The target is signal recognition particle 19 kDa protein.

Target sequence: MAGATTAASPADKERFICIYPAYLNNKKTIAEGRRIPIDKAVENPTSTEIQDVCAAVGFNVLLEKNKMYPREWNRDVQYRGRVRIQLKQDDGNPCLPQFPTRKSVMLYAAETIPKLKTRTQKIGSNDQSLQQGEGGKKGL

Starting minibinder sequence: SEADIVRGQIAEVQRQMRELLPVTDAYVARYGLSESSDAKRTEDRLHDETQVLRDRLYALEAELAALQ

Computed backbone of the complex, before any changes:
Amino acid sequence: MAGATTAASPADKERFICIYPAYLNNKKTIAEGRRIPIDKAVENPTSTEIQDVCAAVGFNVLLEKNKMYPREWNRDVQYRGRVRIQLKQDDGNPCLPQFPTRKSVMLYAAETIPKLKTRTQKIGSNDQSLQQGEGGKKGL
Amino acid sequence: SEADIVRGQIAEVQRQMRELLPVTDAYVARYGLSESSDAKRTEDRLHDETQVLRDRLYALEAELAALQ
Repeated sequence: MAGATTAASPADKERFICIYPAYLNNKKTIAEGRRIPIDKAVENPTSTEIQDVCAAVGFNVLLEKNKMYPREWNRDVQYRGRVRIQLKQDDGNPCLPQFPTRKSVMLYAAETIPKLKTRTQKIGSNDQSLQQGEGGKKGL
Repeated sequence: SEADIVRGQIAEVQRQMRELLPVTDAYVARYGLSESSDAKRTEDRLHDETQVLRDRLYALEAELAALQ
């Protein structure tokens, strides 16, 4: 039933592109799926990270969590997933003029993923102020 | 035995997957840098066929584990 899609939906349209994590992964060879130069690639990107960076710039993004690149044998969740991105509008023009090709999107995603908060650990630690010795001074 | 039947089914799915990979690689080698819609759709279809086989393989592996 929820076979990961509206099975009746033709999600693979000429206007959508497909990006697998392997395409951007500097731990993969070209034969294993990498599609960009290794010095422009990123270590072990996930499909969720690709979704996040592409959605942030304004792409219409569909994440297919249960799809895997054909040469991918590692079943861990971090290697699963396929991201579909609407590259072109119905009239054939790019949805975002700065990204006219799949390669341009892949290079952008690989450059941007290392800058995500989950990778830079710049997330403020609001939790640390919650329990830091509240009972010390403010007794009952 | 039931386990032997399931093992045979696993081997057949694995064979089908191995046969699809060279076809997909040959397509990518010939047309993989093409931005044409037809090339992208064909690549996606071949990848989806591989995913169907993976799902079946995982189901058979679970069935084999349950028989043991």

All structures here are computer models, and the effects on binding are predicted from them rather than measured.

## Variant 1: R41K + Q51A

Both swaps are on the binder's helix 2. R41 has no consistent partner, while Q51 rests against target K67 and hydrogen bonds to the backbone of target M68. The pair is predicted to impair binding, so the starting sequence remains the working design.

No reliable bound pose emerges. Alanine cannot make glutamine's hydrogen bond, which is a plausible cost, but the two swaps cannot be separated.

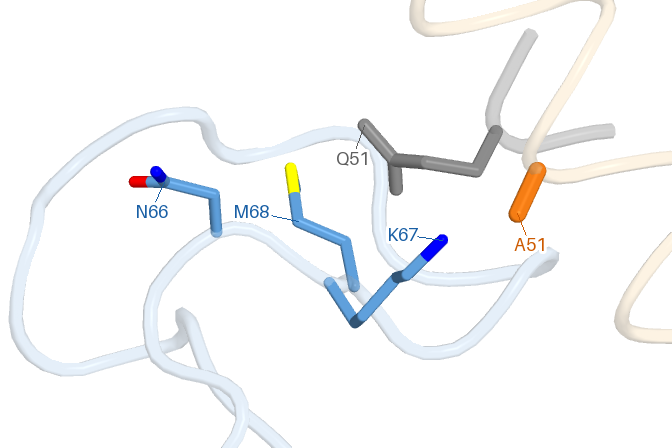
Binder swap Q51A beside target N66, K67 and M68, with the old side chain gray, the new one orange and target residues blue. The close-ups each come from a single predicted structure, whose polar contacts are dashed; the text counts only contacts that most of the models share.

## Variant 2: Y58F

Binder Y58, on helix 2, lies against target R75 and hydrogen bonds to it. Removing its hydroxyl is predicted to leave binding about the same, and the swap is not kept.

F58 still contacts R75, and binder E35 gains a salt bridge to target R102. The ring seems able to serve without the hydrogen bond.

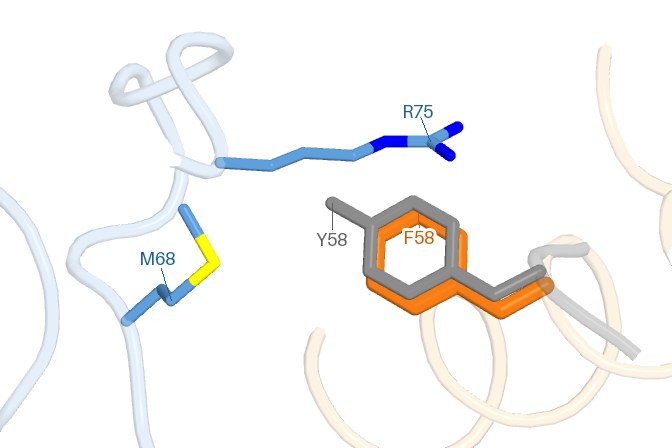
Binder swap Y58F with target M68 and R75.

## Variant 3: K40D

This reverses the charge of binder K40, a helix 2 residue with no persistent target contact. Predicted binding is essentially unchanged, so K40 stays.

D40 meets target R102 in a salt bridge, and binder V28 and L33 pick up contacts, but binder H47 loses its hydrogen bond to target Y20. The gains and the loss may cancel.

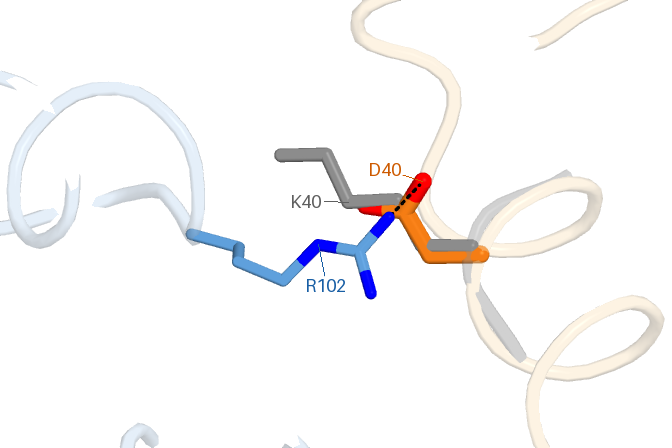
Binder swap K40D near target R102, with the old binder overlaid on the new pose.

## Variant 4: D25W

On helix 1, binder D25 forms a salt bridge with target R71. Tryptophan here is predicted to destabilize the complex and is dropped.

The binder can no longer be placed with confidence. The likely trouble is that a bulky, neutral ring takes away the arginine's charge partner.

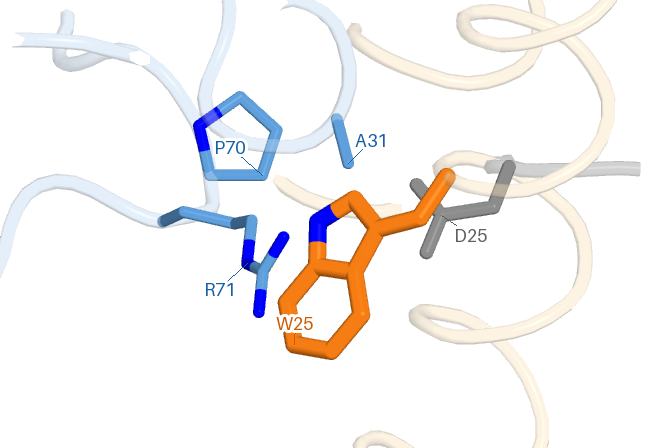
Binder swap D25W with target A31, P70 and R71.

## Variant 5: Q51H + Y58W

Binder Q51 touches target K67 and bonds to the M68 backbone, while binder Y58 engages target R75. Together these swaps are predicted to improve binding, and the variant becomes the working design.

H51 preserves both of glutamine's interactions. W58 gives up the hydrogen bond but spans target M68 and R75, and binder K40 now bonds to the backbone of target K13. Broader coverage by the indole ring could help, though this pair cannot tell us which swap is responsible.

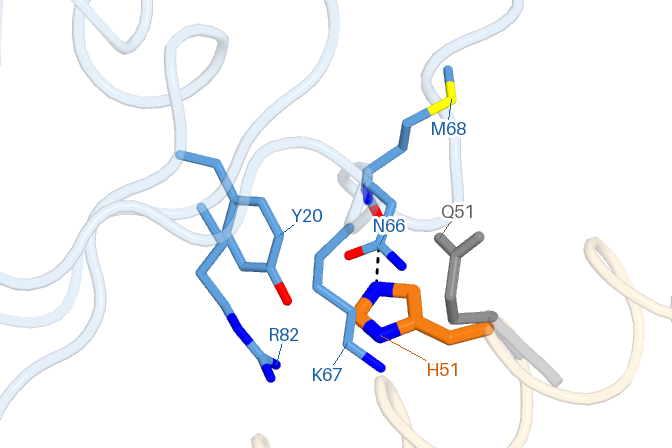
Binder swap Q51H among target Y20, N66, K67, M68 and R82.

## Variant 6: L33F

L33 sits in the loop between the binder's helices, against target K103 and M106. Phenylalanine is predicted to impair binding, so leucine is retained.

There is no dependable pose to inspect. A larger, flat ring may not fit where the branched leucine does, even though both are hydrophobic.

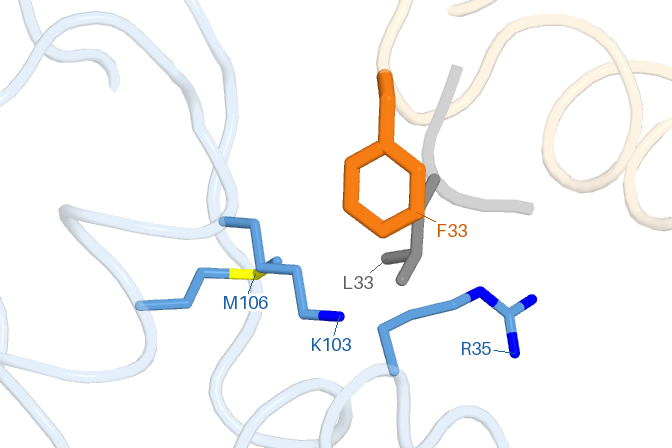
Binder swap L33F with target R35, K103 and M106.

## Variant 7: V28L

Binder V28, on helix 1, only grazes target R35. Extending it to leucine is predicted to destabilize the complex, and the working design is unchanged.

The modelled placement is uncertain, so contacts do not explain the result. A light touch need not mean there is room to fill.

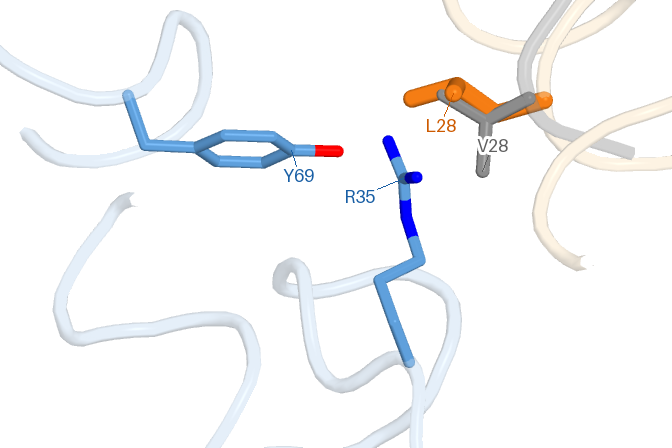
Binder swap V28L near target R35 and Y69.

## Variant 8: G32Y

G32, in the binder's loop, makes marginal contact with target R102. The swap is predicted to impair binding and is set aside.

No convincing pose results. Glycine allows backbone angles that other residues disfavor, so tyrosine might distort the loop or simply crowd the target.

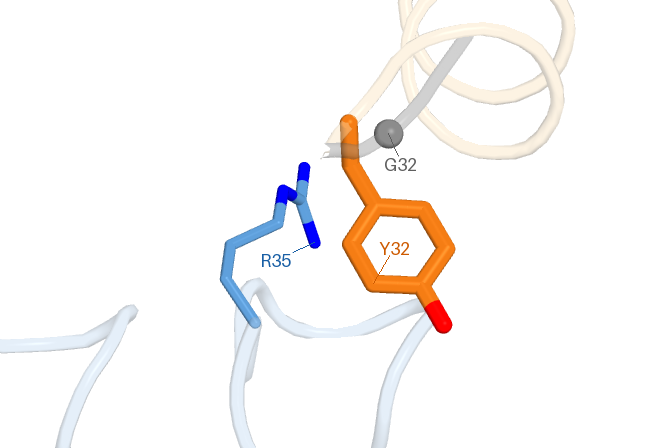
Binder swap G32Y next to target R35.

## Variant 9: K40Q

In the working design, binder K40 hydrogen bonds to the backbone of target K13. Glutamine is predicted to improve binding greatly and is carried forward.

Q40 lies against target R102, and the surrounding contacts shift. Binder D44 loses salt bridges to target K13 and R84 and settles against C18. Binder E35 trades a bond to the target R102 backbone for a salt bridge with K103, and binder H51 bonds to target Y20.

Removing a positive charge near an arginine may help. However, aspartate made little difference in the starting design, so the preference is probably for glutamine's reach and neutral, polar tip.

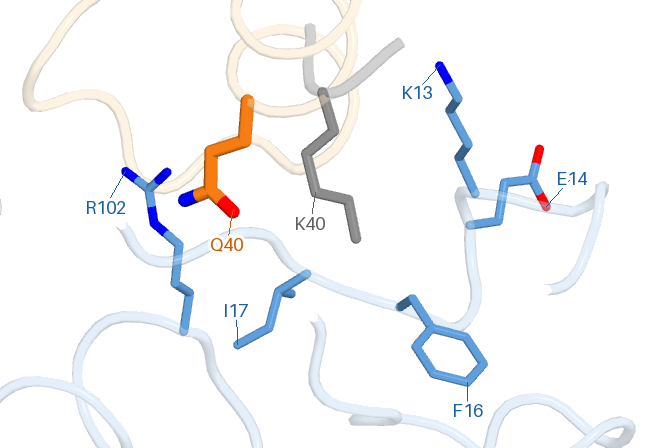
Binder swap K40Q with target K13, E14, F16, I17 and R102.

## Variant 10: D44L

Binder D44, on helix 2, now touches target C18 without its former salt bridges. Leucine is predicted to stabilize the complex and joins the working design.

L44 also contacts C18, and a nonpolar side chain probably suits that cysteine better than an unpaired carboxylate, which is costly to strip of water. Binder G32 and E35 gain bonds to the target R102 backbone or residue, and E35 reaches target T101. Meanwhile, E35 loses its salt bridge to target K103, and binder H51 leaves target Y20.

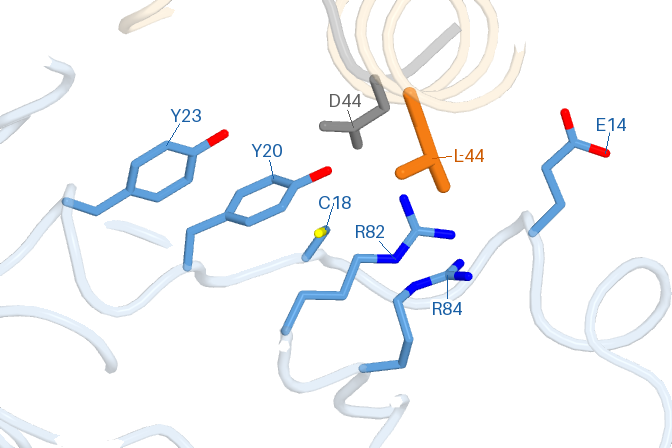
Binder swap D44L among target E14, C18, Y20, Y23, R82 and R84.

## Variant 11: E35K + L44V

Binder loop residue E35 nestles against target T101 and R102 and hydrogen bonds to the backbone of R102 and K103. Binder L44 covers target C18. This combination is predicted to impair binding severely, and neither swap is kept.

K35 finds no lasting contact, whereas V44 still touches C18. Lysine cannot accept hydrogen bonds from backbone amides as glutamate can, which makes it the likelier cause, but the shorter valine may contribute.

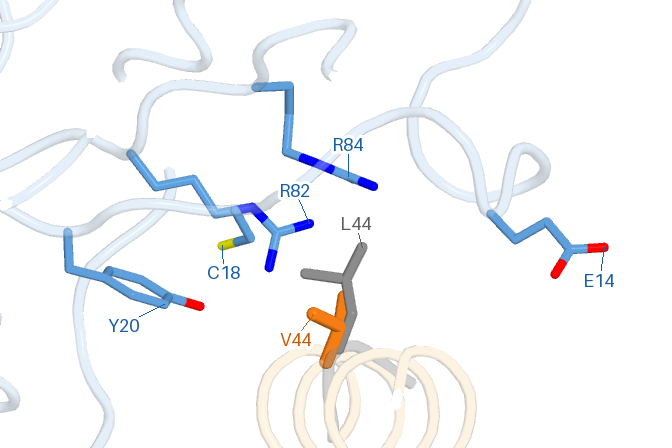
Binder swap L44V with target E14, C18, Y20, R82 and R84.

## Variant 12: H51Q

Binder H51 contacts target K67 and R82 and bonds to the M68 backbone. Going back to glutamine is predicted to improve binding, giving a new working design.

Q51 keeps the K67 contact and bonds to the backbone of both target N66 and M68. Binder R54 also gains a bond to the target Y69 backbone. A flexible amide seems to match this stretch of main chain better than a ring, which suggests histidine was not the useful part of variant 5, although the background has changed.

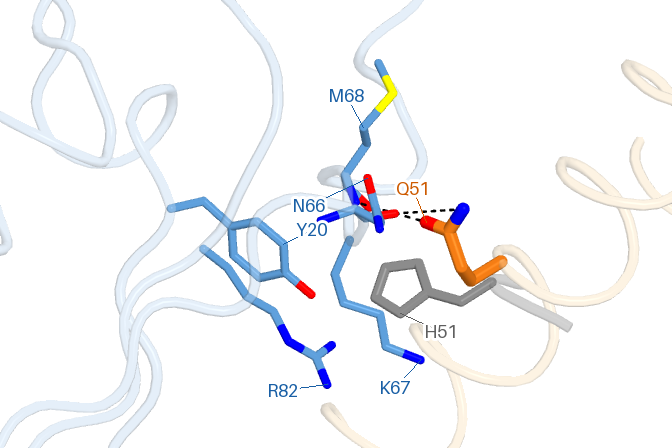
Binder swap H51Q among target Y20, N66, K67, M68 and R82.

## Variant 13: S36D + Q40M

S36, in the binder's loop, has no regular target partner, and binder Q40 rests on target R102. The double swap is predicted to destabilize the complex strongly and is discarded.

D36 stays unengaged and M40 still meets R102. Binder E43 gains a salt bridge to that arginine, but binder E35 and R54 lose their bonds to the target backbone at K103 and M68, respectively. Those losses may matter, though this variant alone cannot assign them to either swap.

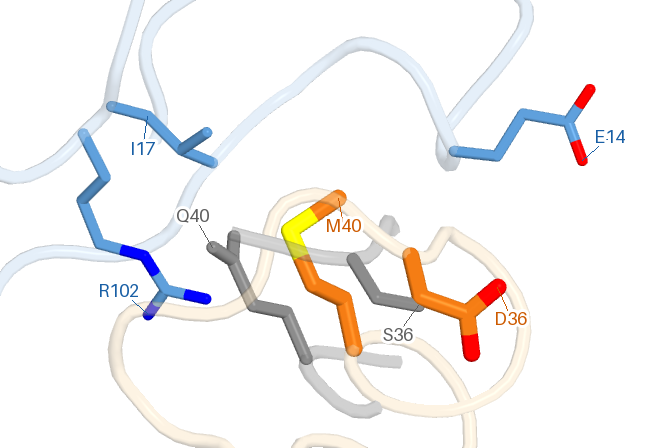
Binder swaps S36D + Q40M with target E14, I17 and R102.

## Variant 14: R54M

From helix 2, binder R54 touches target M68 and hydrogen bonds to the backbone of M68, Y69, P70 and E72. Methionine is predicted to impair binding, so arginine stays.

M54 retains only the packing against M68. Its side chain cannot donate hydrogen bonds to the target loop's carbonyls, which probably accounts for the loss.

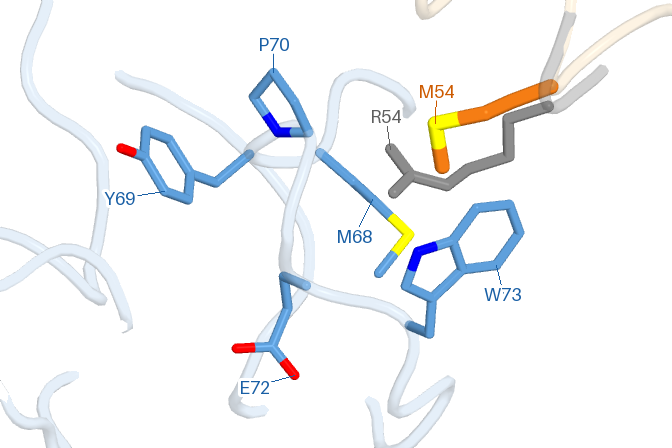
Binder swap R54M beside target M68, Y69, P70, E72 and W73.

## Variant 15: T50Q

Binder T50, on helix 2, sits against target P70. With glutamine, the complex is predicted to be about as stable as before, and T50 remains.

Q50 makes the same contact, while binder R54 loses its bond to the target M68 backbone. A proline ring offers a nonpolar surface, so a longer polar side chain may have little to add.

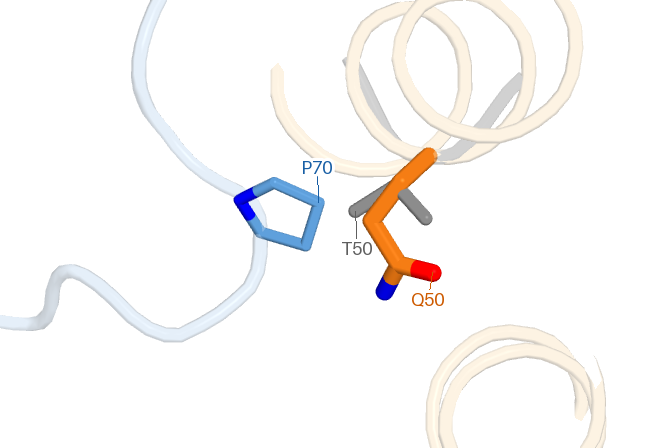
Binder swap T50Q against target P70.

## Variant 16: W58Y

Binder W58 now lies across target M68, R75 and R80. Restoring tyrosine has no clear effect on predicted binding, and the working design keeps tryptophan.

Y58 touches only R75, and binder R54 loses its bond to the M68 backbone. Every aromatic tried here contacts R75, so that may be the interaction that counts. It also means tryptophan cannot safely be credited for variant 5.

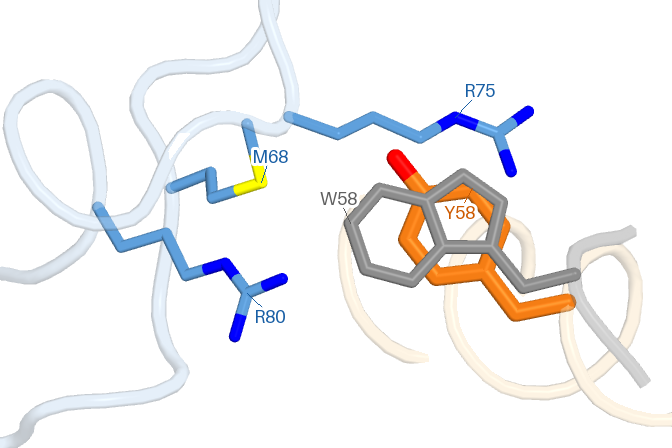
Binder swap W58Y with target M68, R75 and R80.

## Variant 17: Q40I

Binder Q40, which leans on target R102, is exchanged for a branched hydrophobic residue. This is predicted to impair binding sharply and is not adopted.

I40 contacts target I17 instead. Binder G32 and L33 lose interactions with target R35, binder E35 stops packing against R102 and meets target L87 and K88, and binder E43 bonds to target Y23. Isoleucine appears to shift the neighboring loop into a less favorable position.

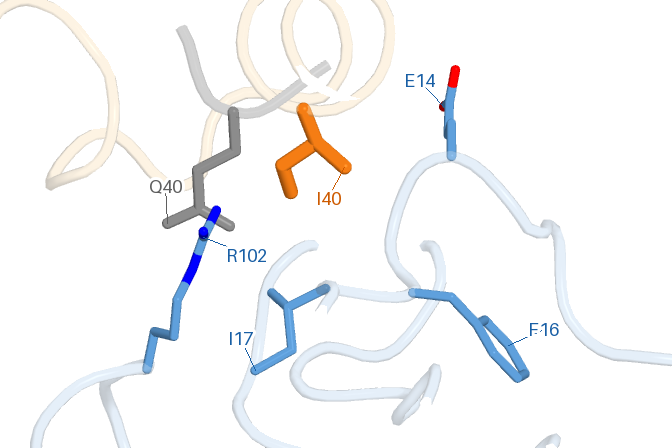
Binder swap Q40I with target E14, F16, I17 and R102.

## Variant 18: Q40M

Here binder Q40, the partner of target R102, becomes methionine with S36 left intact. The swap is predicted to destabilize the complex greatly, so glutamine stays.

M40 touches both target I17 and R102, so the contacts do not explain the drop. Methionine has roughly glutamine's reach, which points to the polar amide as the missing feature. This swap alone could account for variant 13, leaving the effect of S36D unknown.

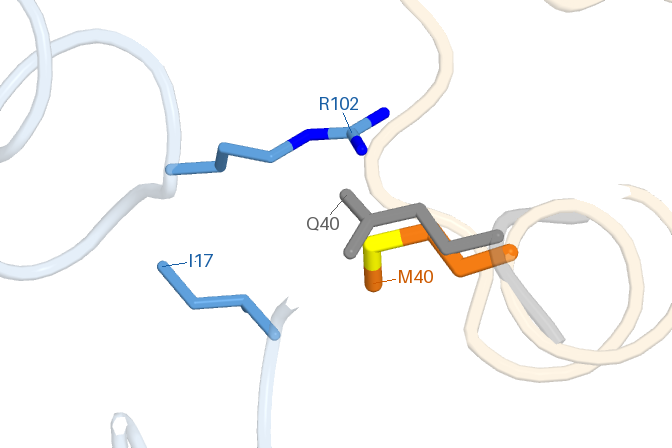
Binder swap Q40M with target I17 and R102.

## The final design and what the target favors

The best design overall is variant 12. It differs from the start by K40Q + D44L + Y58W and is predicted to bind far better.

Final sequence: SEADIVRGQIAEVQRQMRELLPVTDAYVARYGLSESSDAQRTELRLHDETQVLRDRLWALEAELAALQ

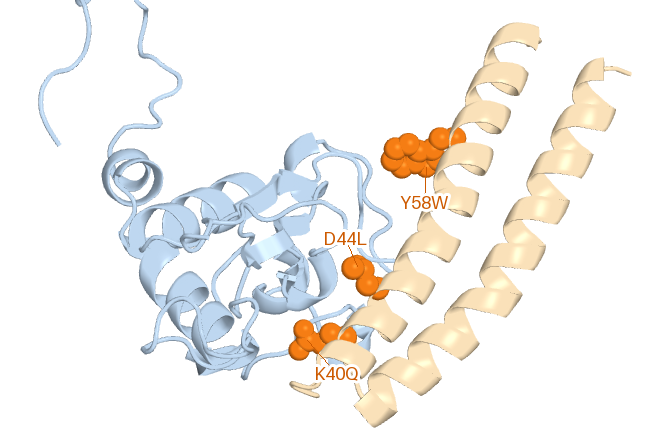
The final complex, with the target pale blue, the binder pale orange and the side chains that differ from the start as orange spheres.

The predictions favor a binder whose polar side chains reach the target's exposed backbone. Glutamine at binder position 51 and arginine at 54 serve the target loop from N66 to E72. Glutamate at 35 does the same at target R102 and K103, although it was changed only as part of a pair.

On helix 2, they also favor neutral, polar glutamine at 40 against target R102 and, with that in place, leucine at 44 against target C18. An aromatic at 58 covers target R75, and which ring seems to matter little. On helix 1, aspartate at 25 is favored opposite target R71. Binder E43, D48 and E61 pair with target R35, R82 and R75, respectively, and binder L21 and H47 flank target P70, but none of those positions was varied.

The predictions argue against hydrophobic residues at binder position 40, bulkier side chains at 25, 28, 32 and 33, losing the hydrogen bond donors at 54, and probably a positive charge at 35.